# Varying a minibinder against Chromatiaceae hemerythrin

The target was hemerythrin from Chromatiaceae: MSRLLTWRNEWCLGIGALDADHRALVEALIDISLRYCPQAAAPVAFPRGVPAPGTGAASGPRGLAEALTAFGDKARAHCRREEAFMRAIGYARRAEHEEQHIVLMAKFDTMVRECRARGILVFDDIGQEWVRDWLLGHIVGCDREFARVYFSLVGMESACG

The starting design was a minibinder of 81 residues: GVEFFLFFNEGGLQFRKKANEEEVEEFIRKFKKPFVLDIKAKREKAKEAIKFLEELAKKYNVELEVISENEEYFLFAIKRK

Computed backbone of the complex, before any changes:
């Protein structure tokens, strides 16, 4: 079904570079969902590594596990940027957030390993929901606590205009 | 155009402040603790903005650490050497 994640502005932290990372991750998940969903694969029943005739470029990952691996790499790089930001501003709960990132990525890596081991080539509703919930758990759950430091930003928003 | 956003800790609170170039220079000159600068700029303006920041870093002997560079956002940690 149409359970694609849609970006919502209330998810913004107020840090442009990190918000752009979150938006890029949401967009990447949408792309993987569209590319590997059952409807995208329906005309041909064979292992993917060859784009369907008439589809776009073949420059991206060729199979679902490879696409999810690349997505995980993007998420990991984002986590490192968040951690660097938190370190730079002296965020008191940085260590806790880093631990959350470790758990977050371990879960994702396990999912990709299972996808590869089982030879899953189609990103069905169950898989899409899993990754969607995983990503939202980070953006809304973990990062929402970090974003609470913006309570002091209420006054700064008036100064920013 | 080019937009600058300062992120810093003061008095136990976290602040975000939009700034112009003069305010960025003033902050680099006076603020003693580490802080973060986010530069939002389109590609053609980004080179000028980063060069401006690099010149300030040299002038005031501060260290720049690149946290993120993407299409329109350039995030730097700034601290005294």
């Amino acid at each position: 079904m149409s359970r694609l994640l849609t970006w919502r502005n209330e998810w913004c932290l107020g840090i442009g570079a990190l918000d752009a990372d979150h938006r890029a991750l949401v967009e990447a998940l949408i792309d993987i969902s569209l590319r590997y969903c059952p409807q995208a694969a329906a005309p041909v029943a064979f292992p993917r590594g060859v784009p369907a005739p008439g589809t776009g470029a073949a420059s991206g990952p060729r199979g679902l596990a490879e696409a999810l691996t690349a997505f995980g790499d993007k998420a990991r790089a984002h986590c490192r940027r968040e951690e660097a930001f938190m370190r730079a501003i002296g965020y008191a709960r940085r260590a806790e957030h880093e631990e959350q990132h470790i758990v977050l990525m371990a879960k994702f890596d396990t999912m990709v390993r299972e996808c590869r081991a089982r030879g899953i080539l189609v990103f069905d509703d169950i898989g899409q929901e899993w990754v969607r919930d995983w990503l939202l758990g980070h953006i809304v759950g973990c990062d929402r606590e970090f974003a609470r430091v913006y309570f002091s930003l209420v006054g700064m928003e008036s100064a920013c205009g | 155009g080019v937009e600058f956003f300062l992120f810093f800790n003061e008095g136990g609170l976290q602040f975000r402040k939009k700034a112009n170039e003069e305010e960025v220079e003033e902050f680099i000159r006076k603020f003693k603790k580490p802080f973060v600068l986010d530069i939002k700029a389109k590609r053609e303006k980004a080179k000028e903005a980063i060069k401006f920041l690099e010149e300030l870093a040299k002038k005031y002997n501060v260290e720049l650490e690149v946290i993120s560079e993407n299409e329109e956002y350039f995030l730097f940690a700034i601290k005294r050497k």

The site was a mostly helical surface where the target's hydrophobic Ile15, Phe85 and Ile89 lay among small residues and the charged Arg81 and Arg87. The binder met it with β-strands. Binder Phe7 rested against target Ile15 and Phe85, and binder Val36 against target Phe85 and Ile89. Binder Ile67 and Ser68 lay along target Arg81, while binder Glu65 formed a salt bridge with target Arg87. The binder's Asp38 hydrogen-bonded to the backbone of target Gly16 and Ala17, a patch also covered by binder Tyr73 and Leu75.

All structures and binding outcomes here were computed, and none was measured. Every change named below was made in the binder.

## Glu22→Lys

Glu22→Lys was expected to weaken binding greatly relative to the starting design. Glu22 sat in the binder's first helix with no steady target contact, yet the lysine candidate could not be placed reliably on the target. Reversing the charge may have disturbed the binder itself, but the contacts did not explain the result. Glu22 stayed.

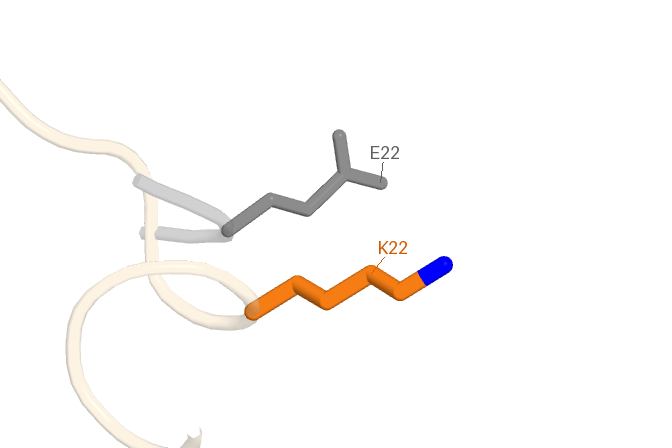
Glu22→Lys, with the old side chain gray and the new one orange; target residues, blue in the close-ups, are too distant to appear here. These views use one predicted model apiece and draw its polar contacts as dashes; the discussion ignores those that don't recur across predictions.

## Val36→Ala

When it came to Val36→Ala, predicted binding got better. On the third strand, valine had touched target Phe85 and Ile89. Alanine kept only Phe85, which binder Ile67 now reached as well. A smaller side chain may have let the sheet settle closer to the target helix. This candidate became the best design so far.

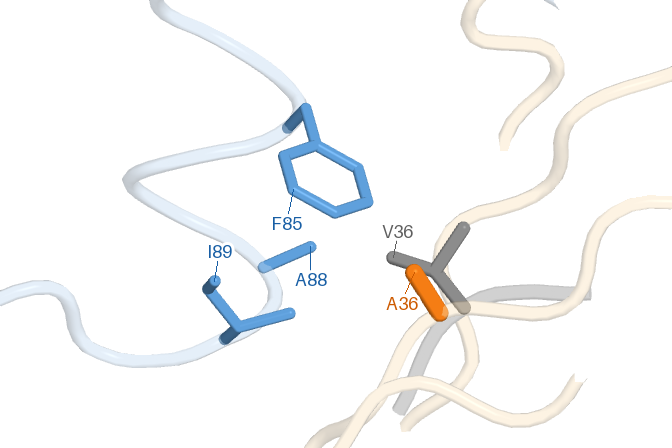
Val36→Ala beside target Phe85, Ala88 and Ile89.

## Ala36→Leu

Against the best design so far, the Ala36→Leu candidate lost heavily on predicted affinity. Alanine had fitted against target Phe85, whereas leucine left the binder's placement uncertain. Together with the preference for alanine over valine, this suggested a space too tight for extra bulk. Ala36 was retained.

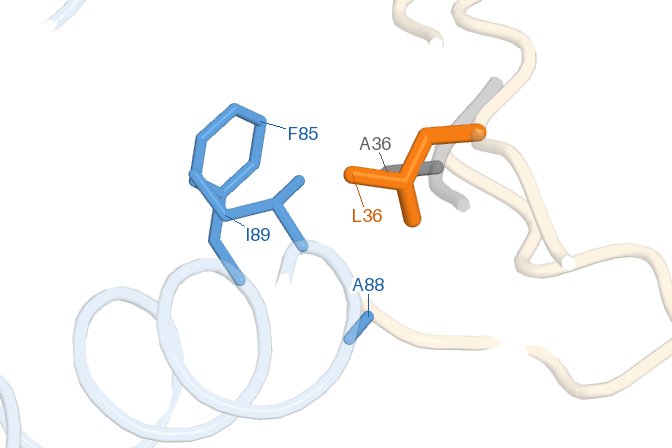
Ala36→Leu with target Phe85, Ala88 and Ile89.

## Phe5→Asn and Pro34→Ile

Given Phe5→Asn and Pro34→Ile, the model expected diminished binding. Position 5, on the first strand, had no lasting target contact in either form. In a loop, Ile34 leaned on target Ala88, which proline had only grazed. Elsewhere, binder Gln14 moved from target Ile89 to Tyr91, binder Leu75 gained target Ile15, and binder Asp38 lost its hydrogen bond to target Ala17.

Losing an aromatic strand residue or a rigid proline could have altered the sheet, but their effects could not be separated. Neither change was kept.

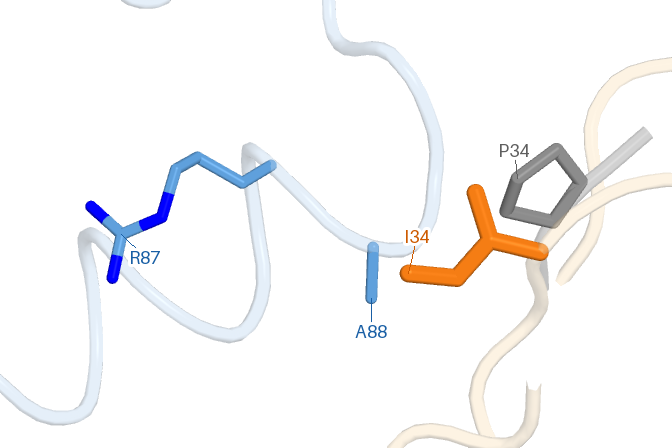
Pro34→Ile near target Arg87 and Ala88.

## Ala36→Thr

According to the prediction, the Ala36→Thr candidate bound far worse than the best design so far. Where alanine had rested on target Phe85, threonine gave no dependable arrangement. It is about the size of the tolerated valine, so its hydroxyl was probably an added liability beside the nonpolar ring. Alanine remained.

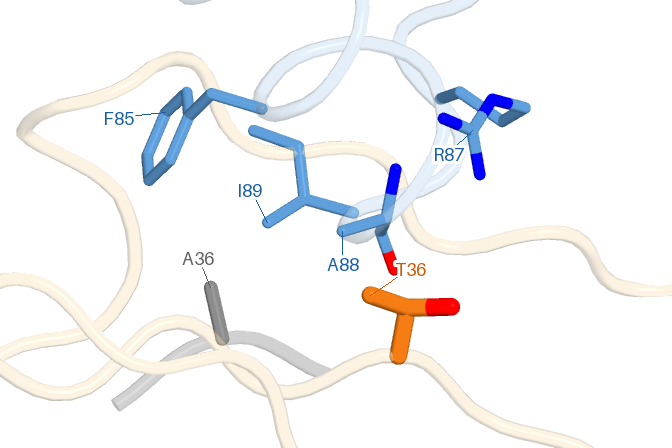
Ala36→Thr laid onto the earlier design's pose, with target Phe85, Arg87, Ala88 and Ile89.

## Gln14→Val and Ile67→Asp

Gln14→Val with Ile67→Asp was expected to weaken binding sharply. On the second strand, Val14 kept glutamine's contact with target Ile89 and added Tyr150. On the fourth, Ile67 had covered target Arg81, Ala84 and Phe85, but aspartate only brushed Arg81. The binder shifted, and its Ser68 lost that arginine.

Putting a charge on a largely nonpolar patch seemed the likelier cause, although this candidate did not isolate it. The pair was dropped.

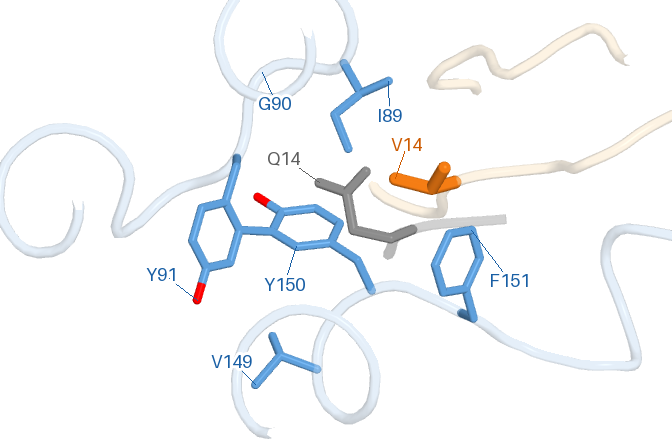
Gln14→Val among target Ile89, Tyr91, Tyr150 and their neighbors.

## Arg16→Asp

With Arg16→Asp, modelled binding got much worse. Arginine had reached from the second strand to hydrogen-bond with the backbone of target Gly14, and the aspartate candidate found no convincing placement. Short and negatively charged, aspartate presumably could not replace a long hydrogen-bond donor. The change was discarded.

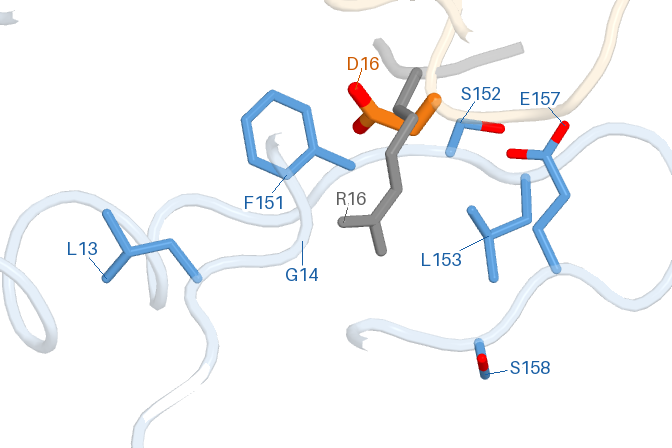
Arg16→Asp superimposed on the earlier design's pose, near target Gly14, Leu153 and Glu157.

## Ile67→Ala

Compared with the best design so far, Ile67→Ala lost by a wide margin on predicted affinity. Without isoleucine spanning target Arg81, Ala84 and Phe85, the complex could not be modelled with confidence. Alanine added no charge, so the position appeared to need hydrophobic bulk, which aspartate had also lacked. Ile67 stayed.

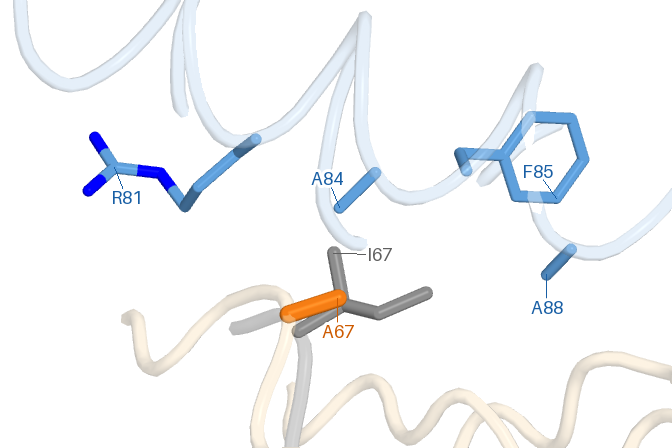
Ile67→Ala facing target Arg81, Ala84, Phe85 and Ala88.

## Arg16→Lys and Tyr73→Phe

Given Arg16→Lys and Tyr73→Phe, the model expected improved binding. Lysine preserved the positive charge and the hydrogen bond to the backbone of target Gly14. On the fifth strand, Phe73 still covered target Gly16 and Ala17, though in this candidate it lacked tyrosine's contact with Ala20.

Such small residues can let a flat ring lie close to a helix, with or without a hydroxyl. No new contact explained the gain, and neither change could be credited alone. Both were carried forward.

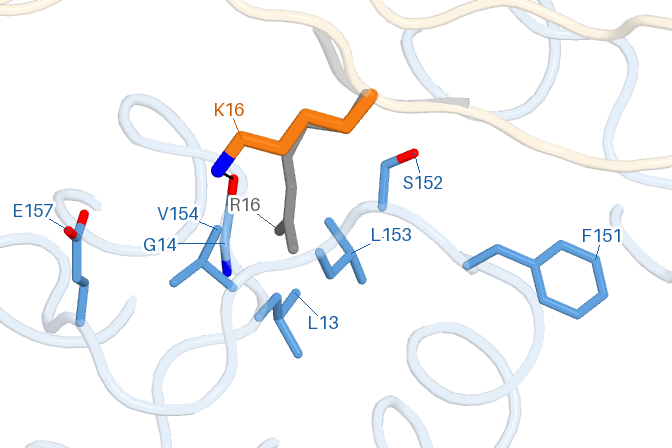
Arg16→Lys near target Gly14, Leu153, Val154 and Glu157.

## Leu75→Phe

The prediction had the Leu75→Phe candidate binding far worse than the best design so far. Leucine, on the fifth strand, had bridged target Ala17 and Phe85, but phenylalanine yielded no trustworthy complex. Its larger, rigid ring may not have fitted between them. Leu75 was kept.

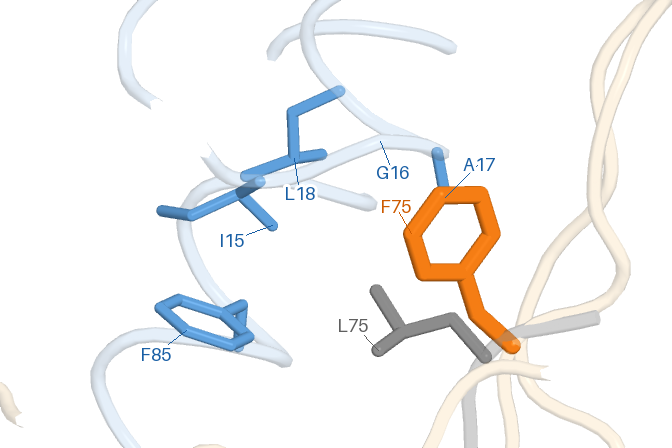
Leu75→Phe laid onto the earlier design's pose, with target Ile15, Ala17, Leu18 and Phe85.

## Gln14→Lys and Ala77→Ile

Gln14→Lys with Ala77→Ile was expected to weaken binding severely. Gln14 had touched target Ile89 and Tyr150 and hydrogen-bonded to the Ile89 backbone. Lysine instead bonded to the backbone of target Leu13 and lay against Phe151. On the fifth strand, Ile77 pressed on target Phe85 and Ala88, where alanine had scarcely reached Ala88.

The binder moved, and its Phe35 lost a backbone-to-backbone hydrogen bond with target Ala88. The new contacts apparently came at the expense of the overall fit, and neither change was retained.

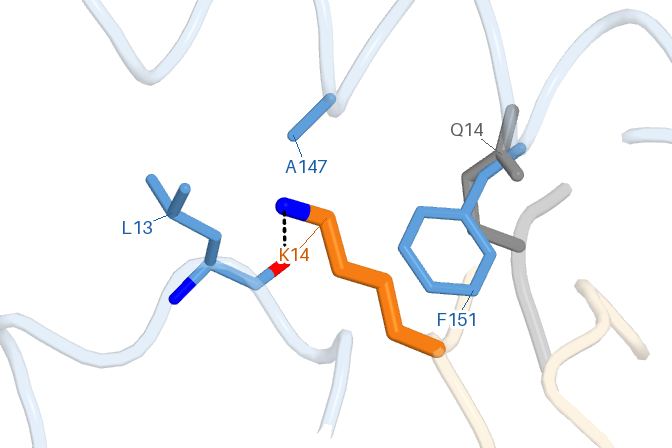
Gln14→Lys with the old binder laid onto the new pose, beside target Leu13, Ala147 and Phe151.

## Asp38→Glu and Ser68→Asn

As for Asp38→Glu with Ser68→Asn, predicted binding stayed about where it was. On the third strand, Glu38 preserved the bonds to the backbone of target Gly16 and Ala17 and also rested against Gly16. On the fourth, Asn68 kept serine's contact with target Arg81, touched Ala17, and hydrogen-bonded to Asp21, Arg81 and the Ala17 backbone.

Polar groups give up bonds to water when they pair, which may explain why the extra contacts brought no clear benefit. Asp38 and Ser68 remained.

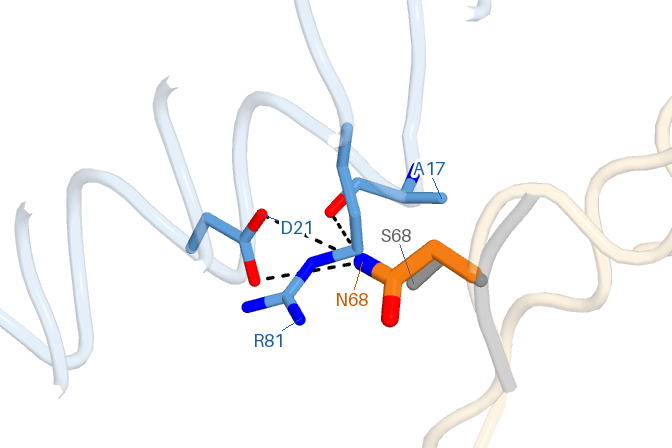
Ser68→Asn with target Ala17, Asp21 and Arg81.

## Leu75→Glu

Against the best design so far, Leu75→Glu fell far behind on computed affinity. Leucine's contacts with target Ala17 and Phe85 gave way to an uncertain placement. Burying a carboxylate there was probably costly, so the position seemed sensitive to polarity as well as shape. Leucine again stayed.

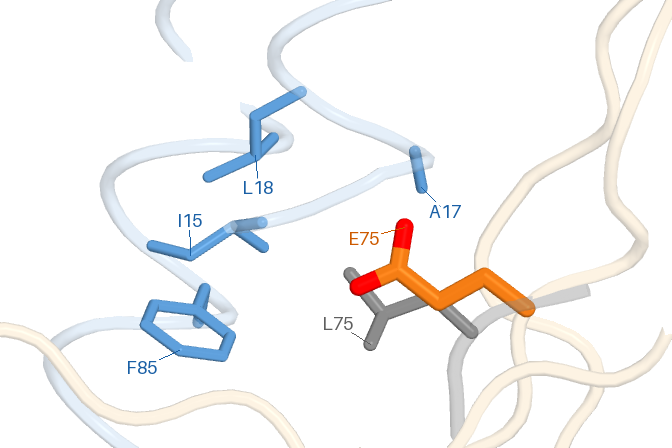
Leu75→Glu superimposed on the earlier design's pose, with target Ile15, Ala17, Leu18 and Phe85.

## Leu13→Lys and Gln14→Val

Given Leu13→Lys and Gln14→Val, the model expected stronger binding. Neither leucine nor lysine at position 13, on the second strand, held a steady target contact. Val14 gave up glutamine's hydrogen bond but stayed against target Ile89 and Tyr150. Binder Asn9 now bonded to the backbone of target Ile89 and Gly90, and binder Lys16 reached target Val154.

Valine suits both a strand and nonpolar neighbors, though Lys13 may have contributed indirectly. The result also suggested that Asp67 had caused the earlier setback involving Val14. Lys13 and Val14 were carried forward.

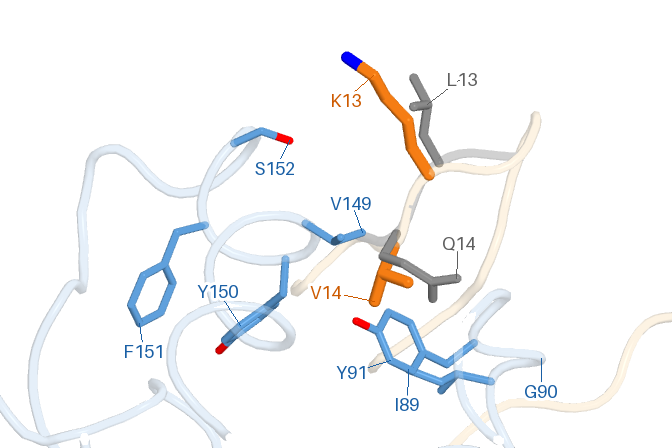
Leu13→Lys and Gln14→Val near target Ile89, Gly90, Tyr91 and Tyr150.

## Phe73→Leu and Ala77→Leu

According to the prediction, the candidate with Phe73→Leu and Ala77→Leu bound far worse than the best design so far. In that design, Phe73 covered target Gly16, Ala17 and Ala20, while binder Ala77 just skimmed target Ala88. With both leucines, no reliable binding geometry emerged. Loss of the flat ring, crowding at position 77, or both could have been responsible. The pair was set aside.

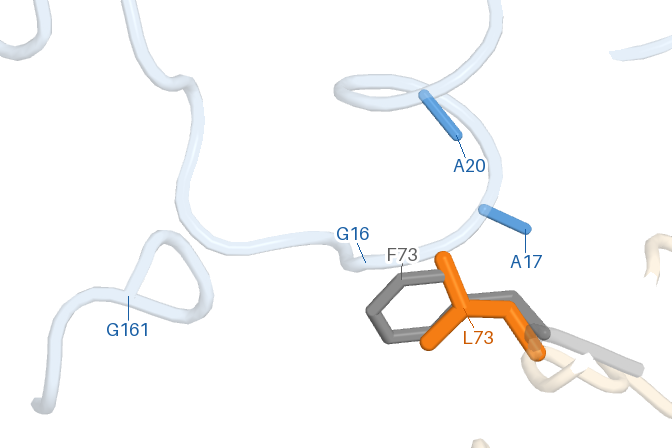
Phe73→Leu beside target Gly16, Ala17, Ala20 and Gly161.

## Lys16→Phe and Pro34→Arg

Lys16→Phe with Pro34→Arg was expected to weaken binding. Phenylalanine met target Tyr150 but gave up lysine's bond to Gly14 and its contact with Val154. In the binder's loop, Arg34 bonded to the backbone of target Arg87 and touched Ala88 more fully than proline had. These additions may not have repaid the loss of lysine, although replacing proline could have had its own cost. Neither change was kept.

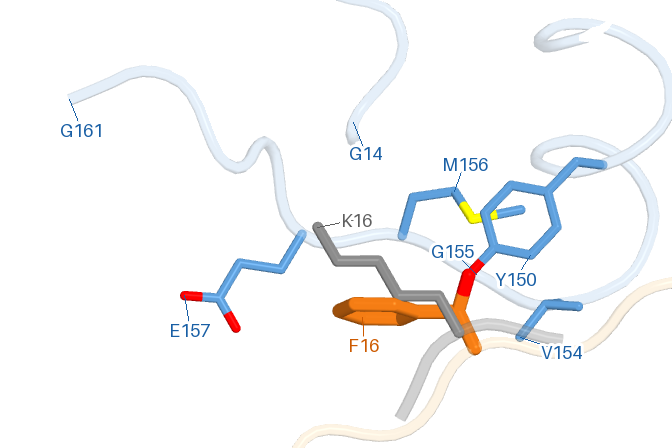
Lys16→Phe near target Gly14, Tyr150, Val154 and Glu157.

## Lys16→Leu and Phe73→Asn

When it came to Lys16→Leu with Phe73→Asn, predicted binding got much worse. Leucine lost target Val154 and only grazed Gly14, to which its side chain could offer no hydrogen bond. Asn73 still met target Gly16 and Ala17 but no longer Ala20. Removing both a donor and a broad nonpolar surface plausibly explained the decline, in unknown proportions. Both changes were rejected.

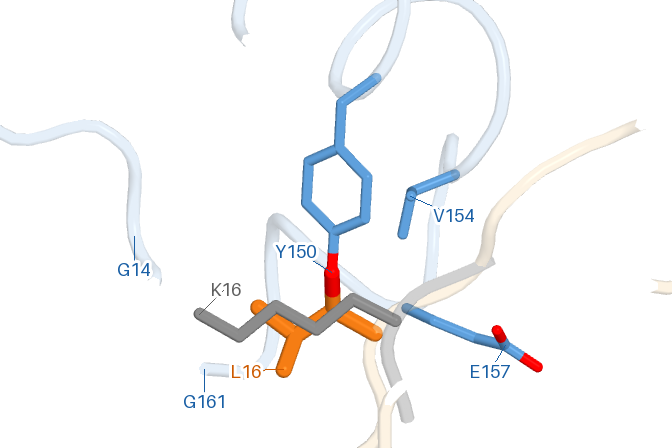
Lys16→Leu with target Gly14, Tyr150, Val154 and Glu157.

## The resulting design

The best design overall combined Leu13→Lys, Gln14→Val, Arg16→Lys, Val36→Ala and Tyr73→Phe. It was predicted to bind far better than the starting design, with a confidently modelled interface.

Its sequence was: GVEFFLFFNEGGKVFKKKANEEEVEEFIRKFKKPFALDIKAKREKAKEAIKFLEELAKKYNVELEVISENEEFFLFAIKRK

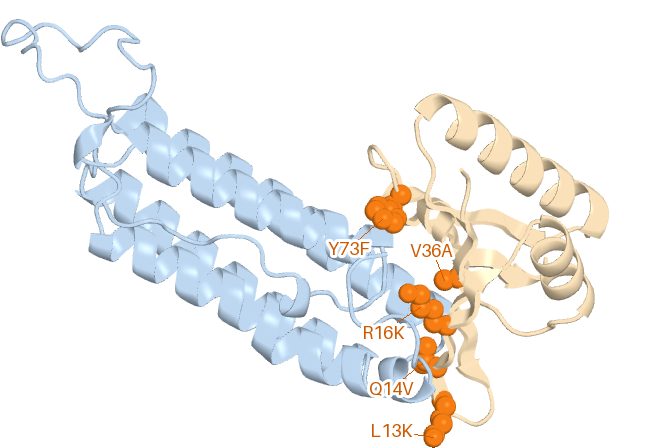
The whole final complex, with the target pale blue, the binder pale orange and the side chains that differ from the start as orange spheres.

## What this target wants from a binder

The predictions favored closely fitted nonpolar side chains around target Phe85: a small alanine at binder position 36, a bulkier isoleucine at 67 and leucine at 75, alongside the unvaried Phe7. The best design also placed an aromatic ring at binder position 73 over target Gly16, Ala17 and Ala20, and valine at binder position 14 against target Ile89 and Tyr150, though both arrived in paired changes.

The favored hydrogen bonds went to the target's backbone. A long, positive donor at binder position 16 reached target Gly14, and an acidic residue at binder position 38 engaged target Gly16 and Ala17. The binder's Asn9 and the backbone of its Phe35 held the target stretch from Ala88 to Gly90.

On the binder, the predictions disfavored bulk or polarity at 36, a small or acidic residue at 67, a ring or negative charge at 75, loss of the donor at 16 and, for unclear reasons, lysine at 22. Candidates that enlarged Ala77 or replaced Pro34 also fared worse, always alongside another change. Added contacts alone were a poor guide to predicted binding.